A tyrosine sits on a loop just after the start of the target chain, beside a helical surface rich in phenylalanine, leucine and isoleucine. That is our site on the plasmid stabilization system protein ParE from Verrucomicrobiaceae, and our binder is a nanobody.

Here is the target: MVYHRLVQADLDQAWHYYEDASAGLGDQFFAEFLEMIAAIQRHPQRWGFASRGRRLAQFKRFPYKKMLYRVEAERIKVLVVKHQKRRPSYGDGRY

And here is the starting nanobody: QVQLQESGGGLVQAGGSLRLSCAASGRTYIIAAIGWFRQAPGKEREFVTAIERRSGTTNYADSVKGRFTISRDNAKNTAYLQMNSLKPEDTAVYYCAGAITGISSDEESYIYWGQGTQVTVSS

A model of the two together, with the target as the first chain:
């Protein structure tokens, strides 16, 4: 499992957003993120395509957040973690 | 948020030793592994070693096996790189990196990065 260099900022922004709403909520978001990572590792094609060879995973407990990832020959790359209200093209320059 | 800070770099003669430290601060419980990478002038950044925080499992690049030892002190949220029998070829900027999903030799598996510390080995 590999990550685009800007995914750190995506996760930090999401964590702060949820912590501002309620203490501990950011940690719950991160726990679901890790569960989704484990699910993708077990079944890389679990979620369907969005665009440009990227797959779109939607959070269950945090349904306003989405993750874009790509299955590569020898690895799986997380490209974007974004709010649903972001433009669909947000993070399209990430490869 | 996690911040990583390297320390212990400097100038040393060939055959000498240095000990690098990587101190993690912030939400350190999310870090599953600490890795060390290095970049020599004009070269790509390369894997040196990594340690898994809970198990203590390690991985070493072939070029440093037997000379470098990674360890951790989980109470201090710190990883250490003991570098012995240093060679001029070990001259590089050394980076500490944090992964949320175990050890890897692929730098793209590491989300959190320190700023780097210079190690210079003179002949």
């Amino acid at each position: 499992m590999v990550y685009h260099r800007l995914v750190q900022a995506d996760l930090d922004q999401a964590w702060h957003y949820y912590e501002d709403a309620s203490a501990g909520l950011g940690d719950q978001f991160f726990a679901e993120f890790l569960e989704m990572i484990a699910a993708i590792q077990r079944h890389p094609q679990r979620w369907g395509f969005a665009s440009r060879g990227r797959r779109l995973a939607q959070f269950k407990r945090f349904p306003y957040k989405k993750m874009l990832y790509r299955v590569e020959a020898e690895r799986i790359k997380v490209l974007v973690v974004k709010h649903q209200k972001r433009r669909p093209s947000y993070g399209d320059g990430r490869y | 948020q996690v911040q990583l800070q390297e320390s212990g770099g400097g100038l040393v003669q060939a055959g000498g030793s240095l000990r690098l430290s990587c101190a993690a601060s912030g939400r350190t419980y999310i870090i599953a592994a600490i890795g060390w990478f290095r970049q020599a002038p004009g070269k790509e950044r390369e894997f040196v070693t990594a340690i898994e925080r809970r198990s203590g499992t390690t991985n070493y690049a072939d070029s440093v096996k037997g000379r470098f030892t990674i360890s951790r002190d989980n109470a201090k949220n710190t990883a250490y790189l003991q570098m012995n029998s240093l060679k001029p070829e070990d001259t590089a900027v050394y980076y500490c990196a944090g992964a949320i999903t175990g050890i890897s030799s692929d730098e793209e598996s590491y989300i959190y990065w320190g700023q780097g510390t210079q190690v210079t080995v003179s002949s």

Structures and outcomes alike are computed, not measured: each binding change reflects how a structure prediction model scores that variant's interface. Residues are numbered sequentially along each chain, with no antibody scheme.

Our tyrosine is the target's Y3. From the nanobody's CDR3 loop, I100 and I111 rest against it, and E108 makes a backbone-to-backbone hydrogen bond with it. CDR1 meets the target's W15, D27 and F30. Each trial mutates the best design so far, which we'll call the baseline.

## Trial 1: D106W + S109I

We begin in CDR3, where D106 forms a salt bridge with the target's R75, and S109 hydrogen-bonds to the backbone of the target's M1. The variant is far inferior by the score. The model cannot place it confidently, so we have no new contacts to read. Trading polar partners for greasy bulk beside a charged residue is a plausible cause.

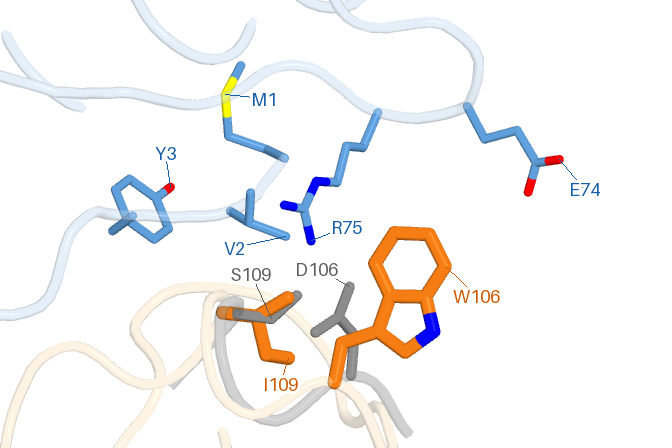
D106W + S109I near the target's M1, V2, Y3 and R75, with old side chains gray, new ones orange and target residues blue. Dashes in these pictures mark polar contacts in a single prediction; the text counts only contacts that most of the models share.

## Trial 2: Y29S + S109A

Y29, in CDR1, hydrogen-bonds to the target's D27, and S109 has its bond to the target's M1. Shrinking both leaves the score about level, and we keep the baseline. S29 finds no steady partner, while A109 only grazes the start of the target chain. Apparently neither hydrogen bond is essential.

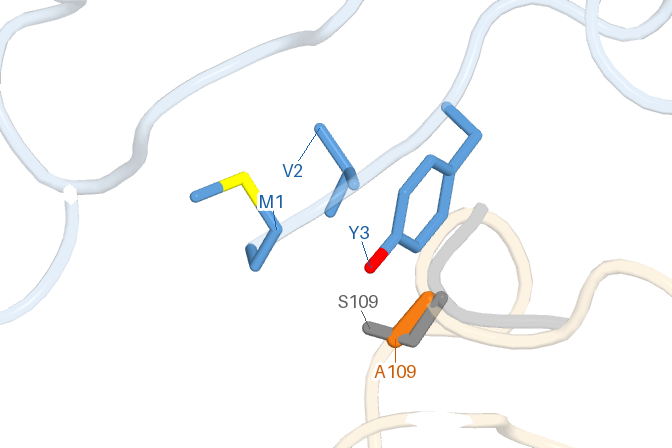
S109A beside the target's M1, V2 and Y3.

## Trial 3: I30F + I111E

The binder's I30 lies against the target's F30, and I111 against the target's Y3 and Q8. This pair is expected to hurt badly, and no reliable pose emerges. Glutamate may bring a charge into a nonpolar contact, or phenylalanine may crowd its neighbor. We can't separate the two.

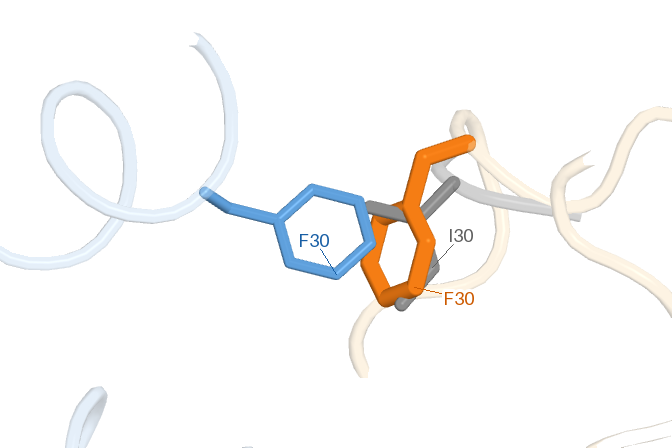
I30F beside the target's F30, with the variant laid onto the baseline's pose.

## Trial 4: T101F + D106E

In CDR3, T101 brushes the target's Y3 and I37, while D106 pairs with the target's R75. By the score, the result is inferior. Its placement is uncertain, so contacts offer no explanation. The charge at 106 is preserved, which leaves side-chain size at either position as a suspect.

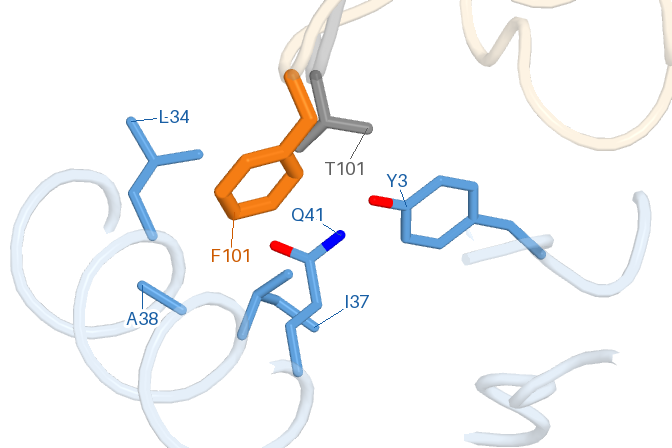
T101F among the target's Y3, L34, I37, A38 and Q41.

## Trial 5: I111L

Now we swap I111, which touches the target's Y3 and Q8, for its isomer. The variant is superior by the score, and I111L enters the baseline. Leucine keeps both partners, and the binder's D106 gains a contact with the target's V2. Leucine branches one carbon farther from the backbone than isoleucine does, and that shape probably settles better between the target's loop and helix.

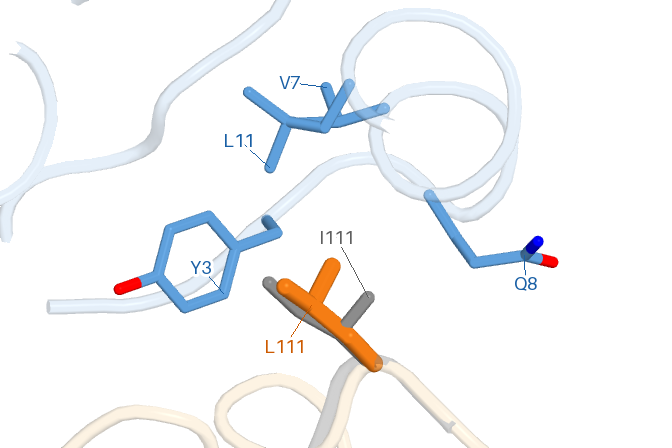
I111L with the target's Y3, V7, Q8 and L11.

## Trial 6: D106E + E108G + S109V + Y112N

D106 and E108 both touch the target's V2 and pair with its R75, and E108 also engages its K77 and Y3 backbone. S109 bonds to the target's M1, while Y112 lies on the target's Q8 and hydrogen-bonds to its D12. Together, these mutations are expected to hurt a great deal.

E106 keeps the salt bridge, but G108 retains only the backbone bond, and V109 and N112 make just glancing contact. The loss probably reflects this thinner interface, perhaps with glycine loosening the loop.

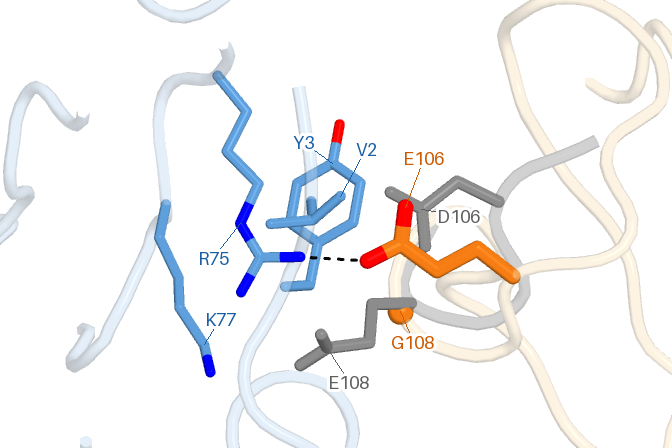
E108G + D106E near the target's V2, Y3, R75 and K77.

## Trial 7: R27A + Y29F + E108D + Y112R

R27 leans on the target's W15 and, like Y29, engages its D27. E108 reaches the target's V2, Y3, R75 and K77, and Y112 its Q8 and D12. The combination comes out inferior by the score.

CDR1 loses its polar links to D27: A27 hardly touches the target, and F29 shifts to the target's A31 and L34. D108 holds V2 and Y3 but drops its salt bridges, while R112 forms one with D12. The new contacts seem not to repay the losses, though we can't blame any one mutation.

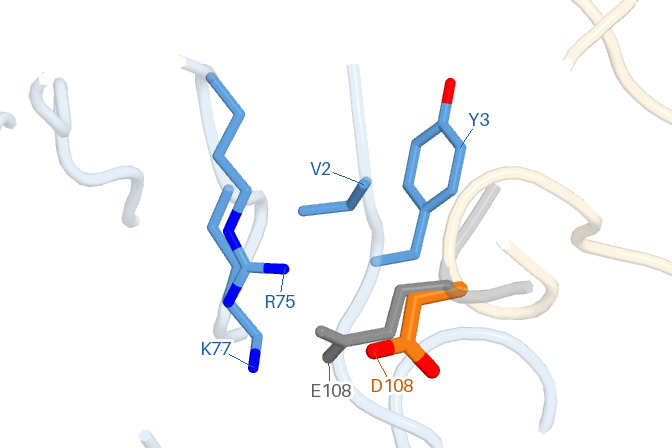
E108D with the target's V2, Y3, R75 and K77.

## Trial 8: Y29N + D106V + L111R + Y112W

On the target, Y29 contacts D27, D106 contacts V2 and R75, L111 contacts Y3 and Q8, and Y112 contacts Q8 and D12. The score rates this variant far inferior, and there is no trustworthy pose. A charged arginine in leucine's nonpolar seat is a reasonable suspect, but the other mutations could contribute.

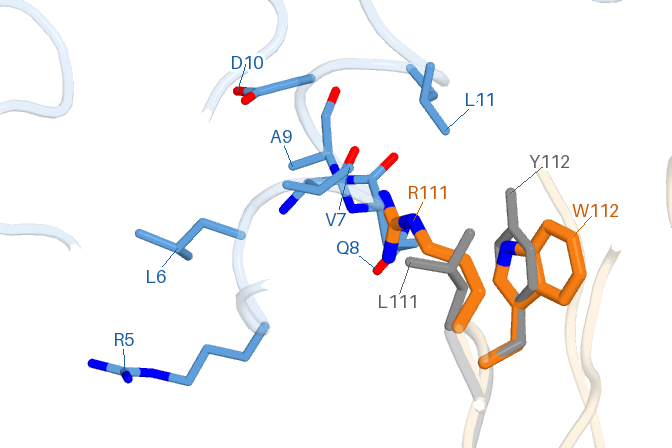
L111R + Y112W, laid onto the baseline's pose, along the target's R5 through L11.

## Trial 9: I31L + S109A

I31, in CDR1, has no stable target contact, and S109 bonds to the backbone of the target's M1. Predicted binding is essentially unchanged, so neither mutation is kept. L31 stays unengaged, and A109 merely skims the target. Once again, the serine's hydrogen bond looks dispensable.

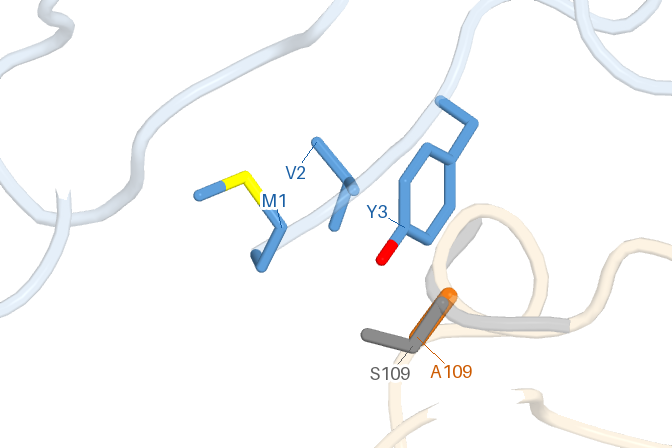
S109A next to the target's M1, V2 and Y3.

## Trial 10: Y112R

Here is Y112R alone, replacing the ring that rests on the target's Q8 and hydrogen-bonds to its D12. It is expected to hurt severely. Yet R112 keeps the Q8 contact and makes a salt bridge with D12, while elsewhere D106 slips off the target's V2. Those contacts don't explain so large a drop. Desolvating and ordering a flexible arginine may cost more than the charge pair returns.

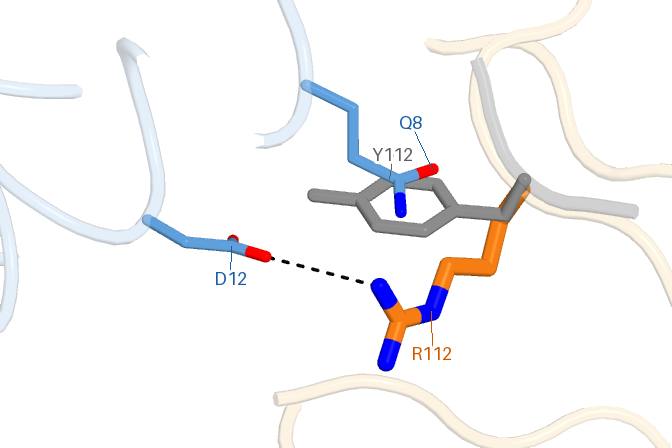
Y112R with the target's Q8 and D12.

## Trial 11: D106Y

D106 touches the target's V2 and pairs with its R75. With tyrosine there, the design is inferior by the score. Y106 still reaches V2, but the salt bridge is gone. Since this mutation stands alone, it suggests that a small acid suits this spot better than a neutral ring.

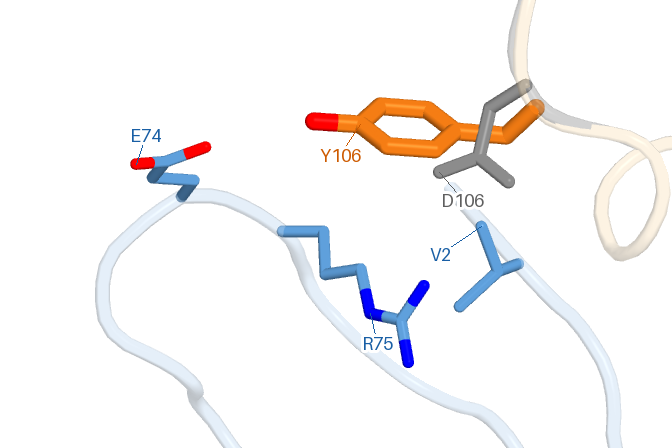
D106Y near the target's V2, E74 and R75.

## Trial 12: R27M + T101Q + E108D + Y112L

Recall the partners on the target: W15 and D27 for R27, a light touch on Y3 and I37 for T101, V2, Y3, R75 and K77 for E108, and Q8 and D12 for Y112. This set is expected to help, and all four mutations join the baseline.

M27 now lies on the target's D27 and F30. Q101 touches the target's M1 and hydrogen-bonds to its Q41. D108 keeps every partner except K77, and L112 only brushes Q8. Elsewhere, I30 gains the target's L34, L111 gains its L11, and the binder's Q1 makes a backbone hydrogen bond to D27, although Y29 leaves D27 and I100 leaves F30. Broader packing on the helices and glutamine's longer polar reach may explain the gain, but the credit belongs to the set.

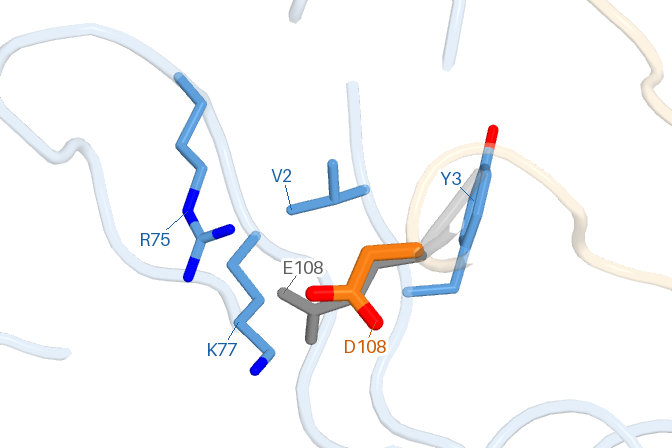
E108D beside the target's V2, Y3, R75 and K77.

## Trial 13: I30S + A99S

The binder's I30 now sits against the target's F30 and L34, while A99 has no steady contact. The double serine variant is superior by the score and becomes the baseline.

S30 still touches L34, and S99 remains unengaged. The gains appear nearby: the binder's V2 meets the target's F30, M27 reaches its A31, and I100 reaches its I37. A smaller residue at 30 may let the neighbors settle closer, though S99 could also be reshaping CDR3.

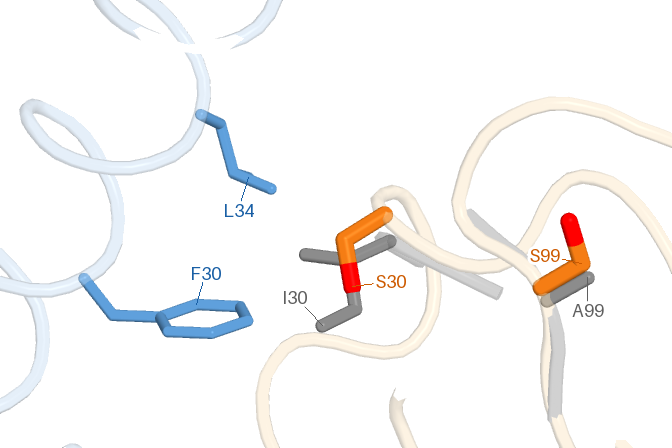
I30S + A99S with the target's F30 and L34.

## Trial 14: I100Y

I100 nestles among the target's Y3, L34 and I37. Tyrosine here is expected to hurt. Y100 contacts the target's F30 and L34, giving up Y3 and I37, and the binder's S30 loses L34. A long, flat ring with a hydroxyl seems to fit this patch less well than a compact aliphatic side chain.

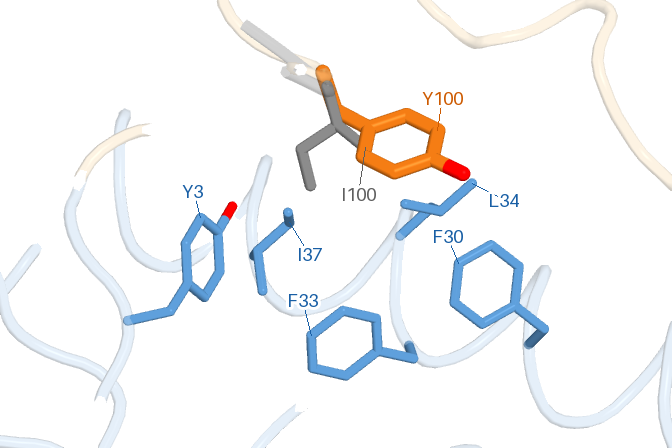
I100Y among the target's Y3, F30, F33, L34 and I37.

## Trial 15: Y110W

Y110, in CDR3, makes only faint contact with the target's Y3. Tryptophan scores about the same, and the baseline stands. W110 is just as peripheral, while Q101 gains a bond to the target's M1 backbone and L111 loses a contact with its V7. Another aromatic ring appears to be tolerated here.

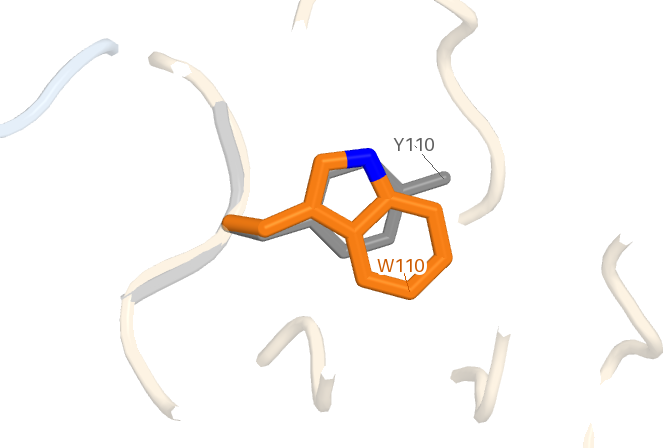
Y110W, with no target residue close enough to draw.

## Trial 16: Y29D + D106N + S109D + L111V

In this baseline, Y29, D106 and S109 only skim the target, whereas L111 is surrounded by the target's Y3, V7, L11, F30 and F33. The variant proves far inferior by the score.

Of those partners, V111 keeps only Y3, and the other new side chains contact little or nothing. Valine is probably too short to fill the pocket, although the altered charges may also matter.

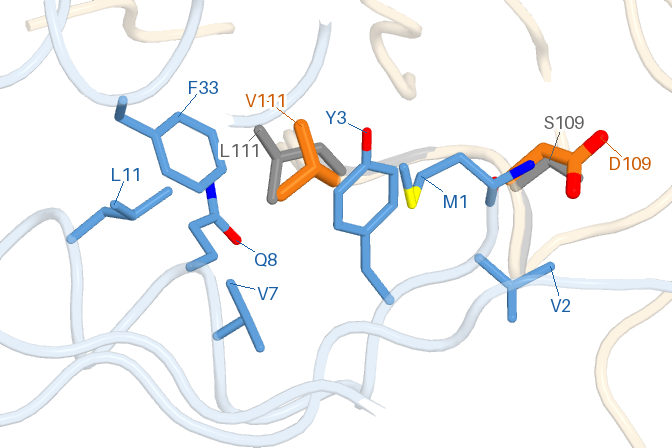
L111V + S109D with the target's M1, Y3, V7, L11 and F33.

## Trial 17: M27R + S109A + L111I + L112Y

Three of these mutations restore starting residues. M27 currently covers the target's D27, F30 and A31, L111 fills its pocket, and S109 and L112 touch the target lightly. The change is expected to hurt greatly.

R27 returns to the target's W15, Y112 to its Q8, and I111 to just its Y3 and Q8. The binder's Q1 and V2 also lose their hold on the target's D27 and F30. Some early contacts come back, but they apparently cannot replace the packing around 27 and 111.

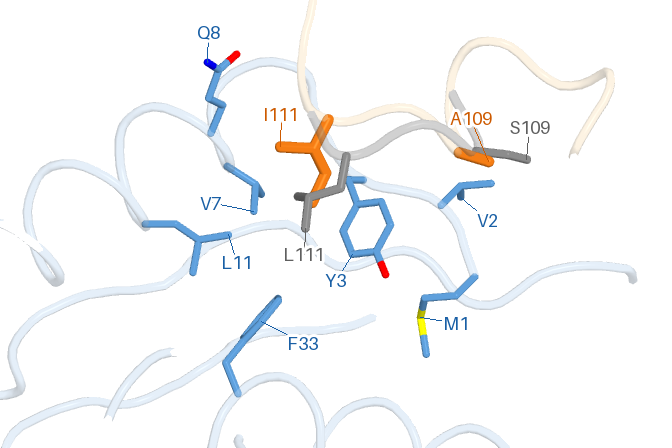
L111I + S109A with the target's M1, Y3, V7, Q8, L11 and F33.

## Trial 18: Y110Q

We return to Y110, which scarcely reaches the target's Y3. Glutamine is far inferior by the score, and the model finds no convincing pose. Direct contacts don't account for that. Since tryptophan is tolerated, an aromatic ring here may support the shape of CDR3 from within the nanobody.

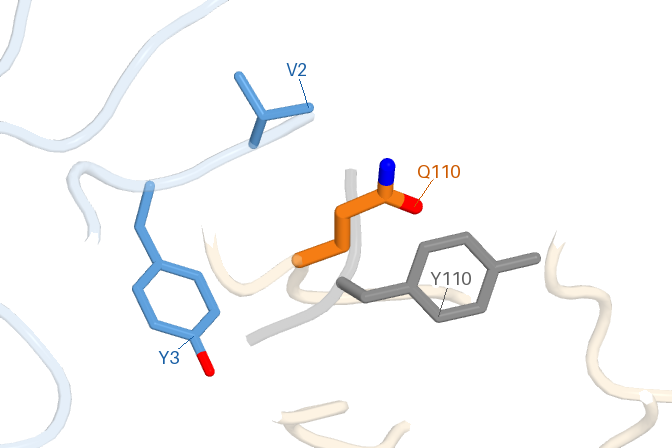
Y110Q near the target's V2 and Y3.

## What this target wants

The best design comes from trial 13. It carries R27M + I30S + A99S + T101Q + E108D + I111L + Y112L, is far superior to the start by the score, and has a confidently predicted interface.

Here is its sequence: QVQLQESGGGLVQAGGSLRLSCAASGMTYSIAAIGWFRQAPGKEREFVTAIERRSGTTNYADSVKGRFTISRDNAKNTAYLQMNSLKPEDTAVYYCAGSIQGISSDEDSYLLWGQGTQVTVSS

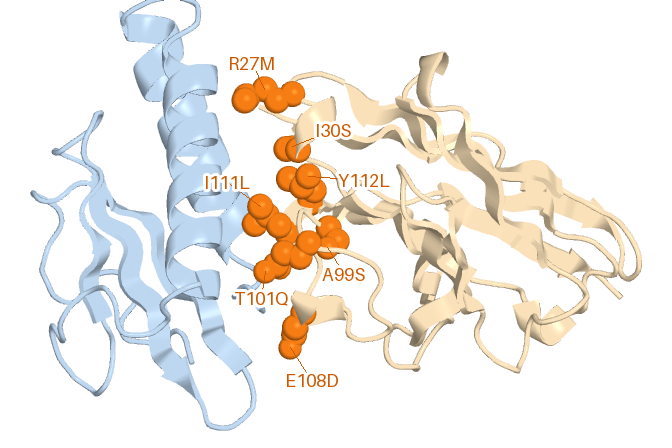
The whole final complex, with the target pale blue, the binder pale orange and side chains that differ from the start as orange spheres.

The predictions favor an aliphatic core in CDR3: leucine at 111 for the target's Y3, V7, L11, F30 and F33, and isoleucine at 100 for its Y3, L34 and I37. Polar residues border that core. D108 pairs backbone to backbone with the target's Y3, and Q101 hydrogen-bonds to the same residue while touching the target's M1 and Q41.

In CDR1, the favored design sets methionine at 27 against the target's D27, F30 and A31, and a small serine at 30 against its L34. Like Q101 and D108, both have support only in combination with other mutations. The framework contributes too, with Q1 on the target's W15 and D27, V2 on its F30, and W113 making a backbone hydrogen bond to its Q8.

The predictions also favor keeping an aromatic at 110 and aspartate at 106, however lightly they touch the target in the final model. They argue against tyrosine at 100, against arginine at 112 despite its salt bridge, and, on the evidence of combined mutations, against a charged or shorter side chain at 111.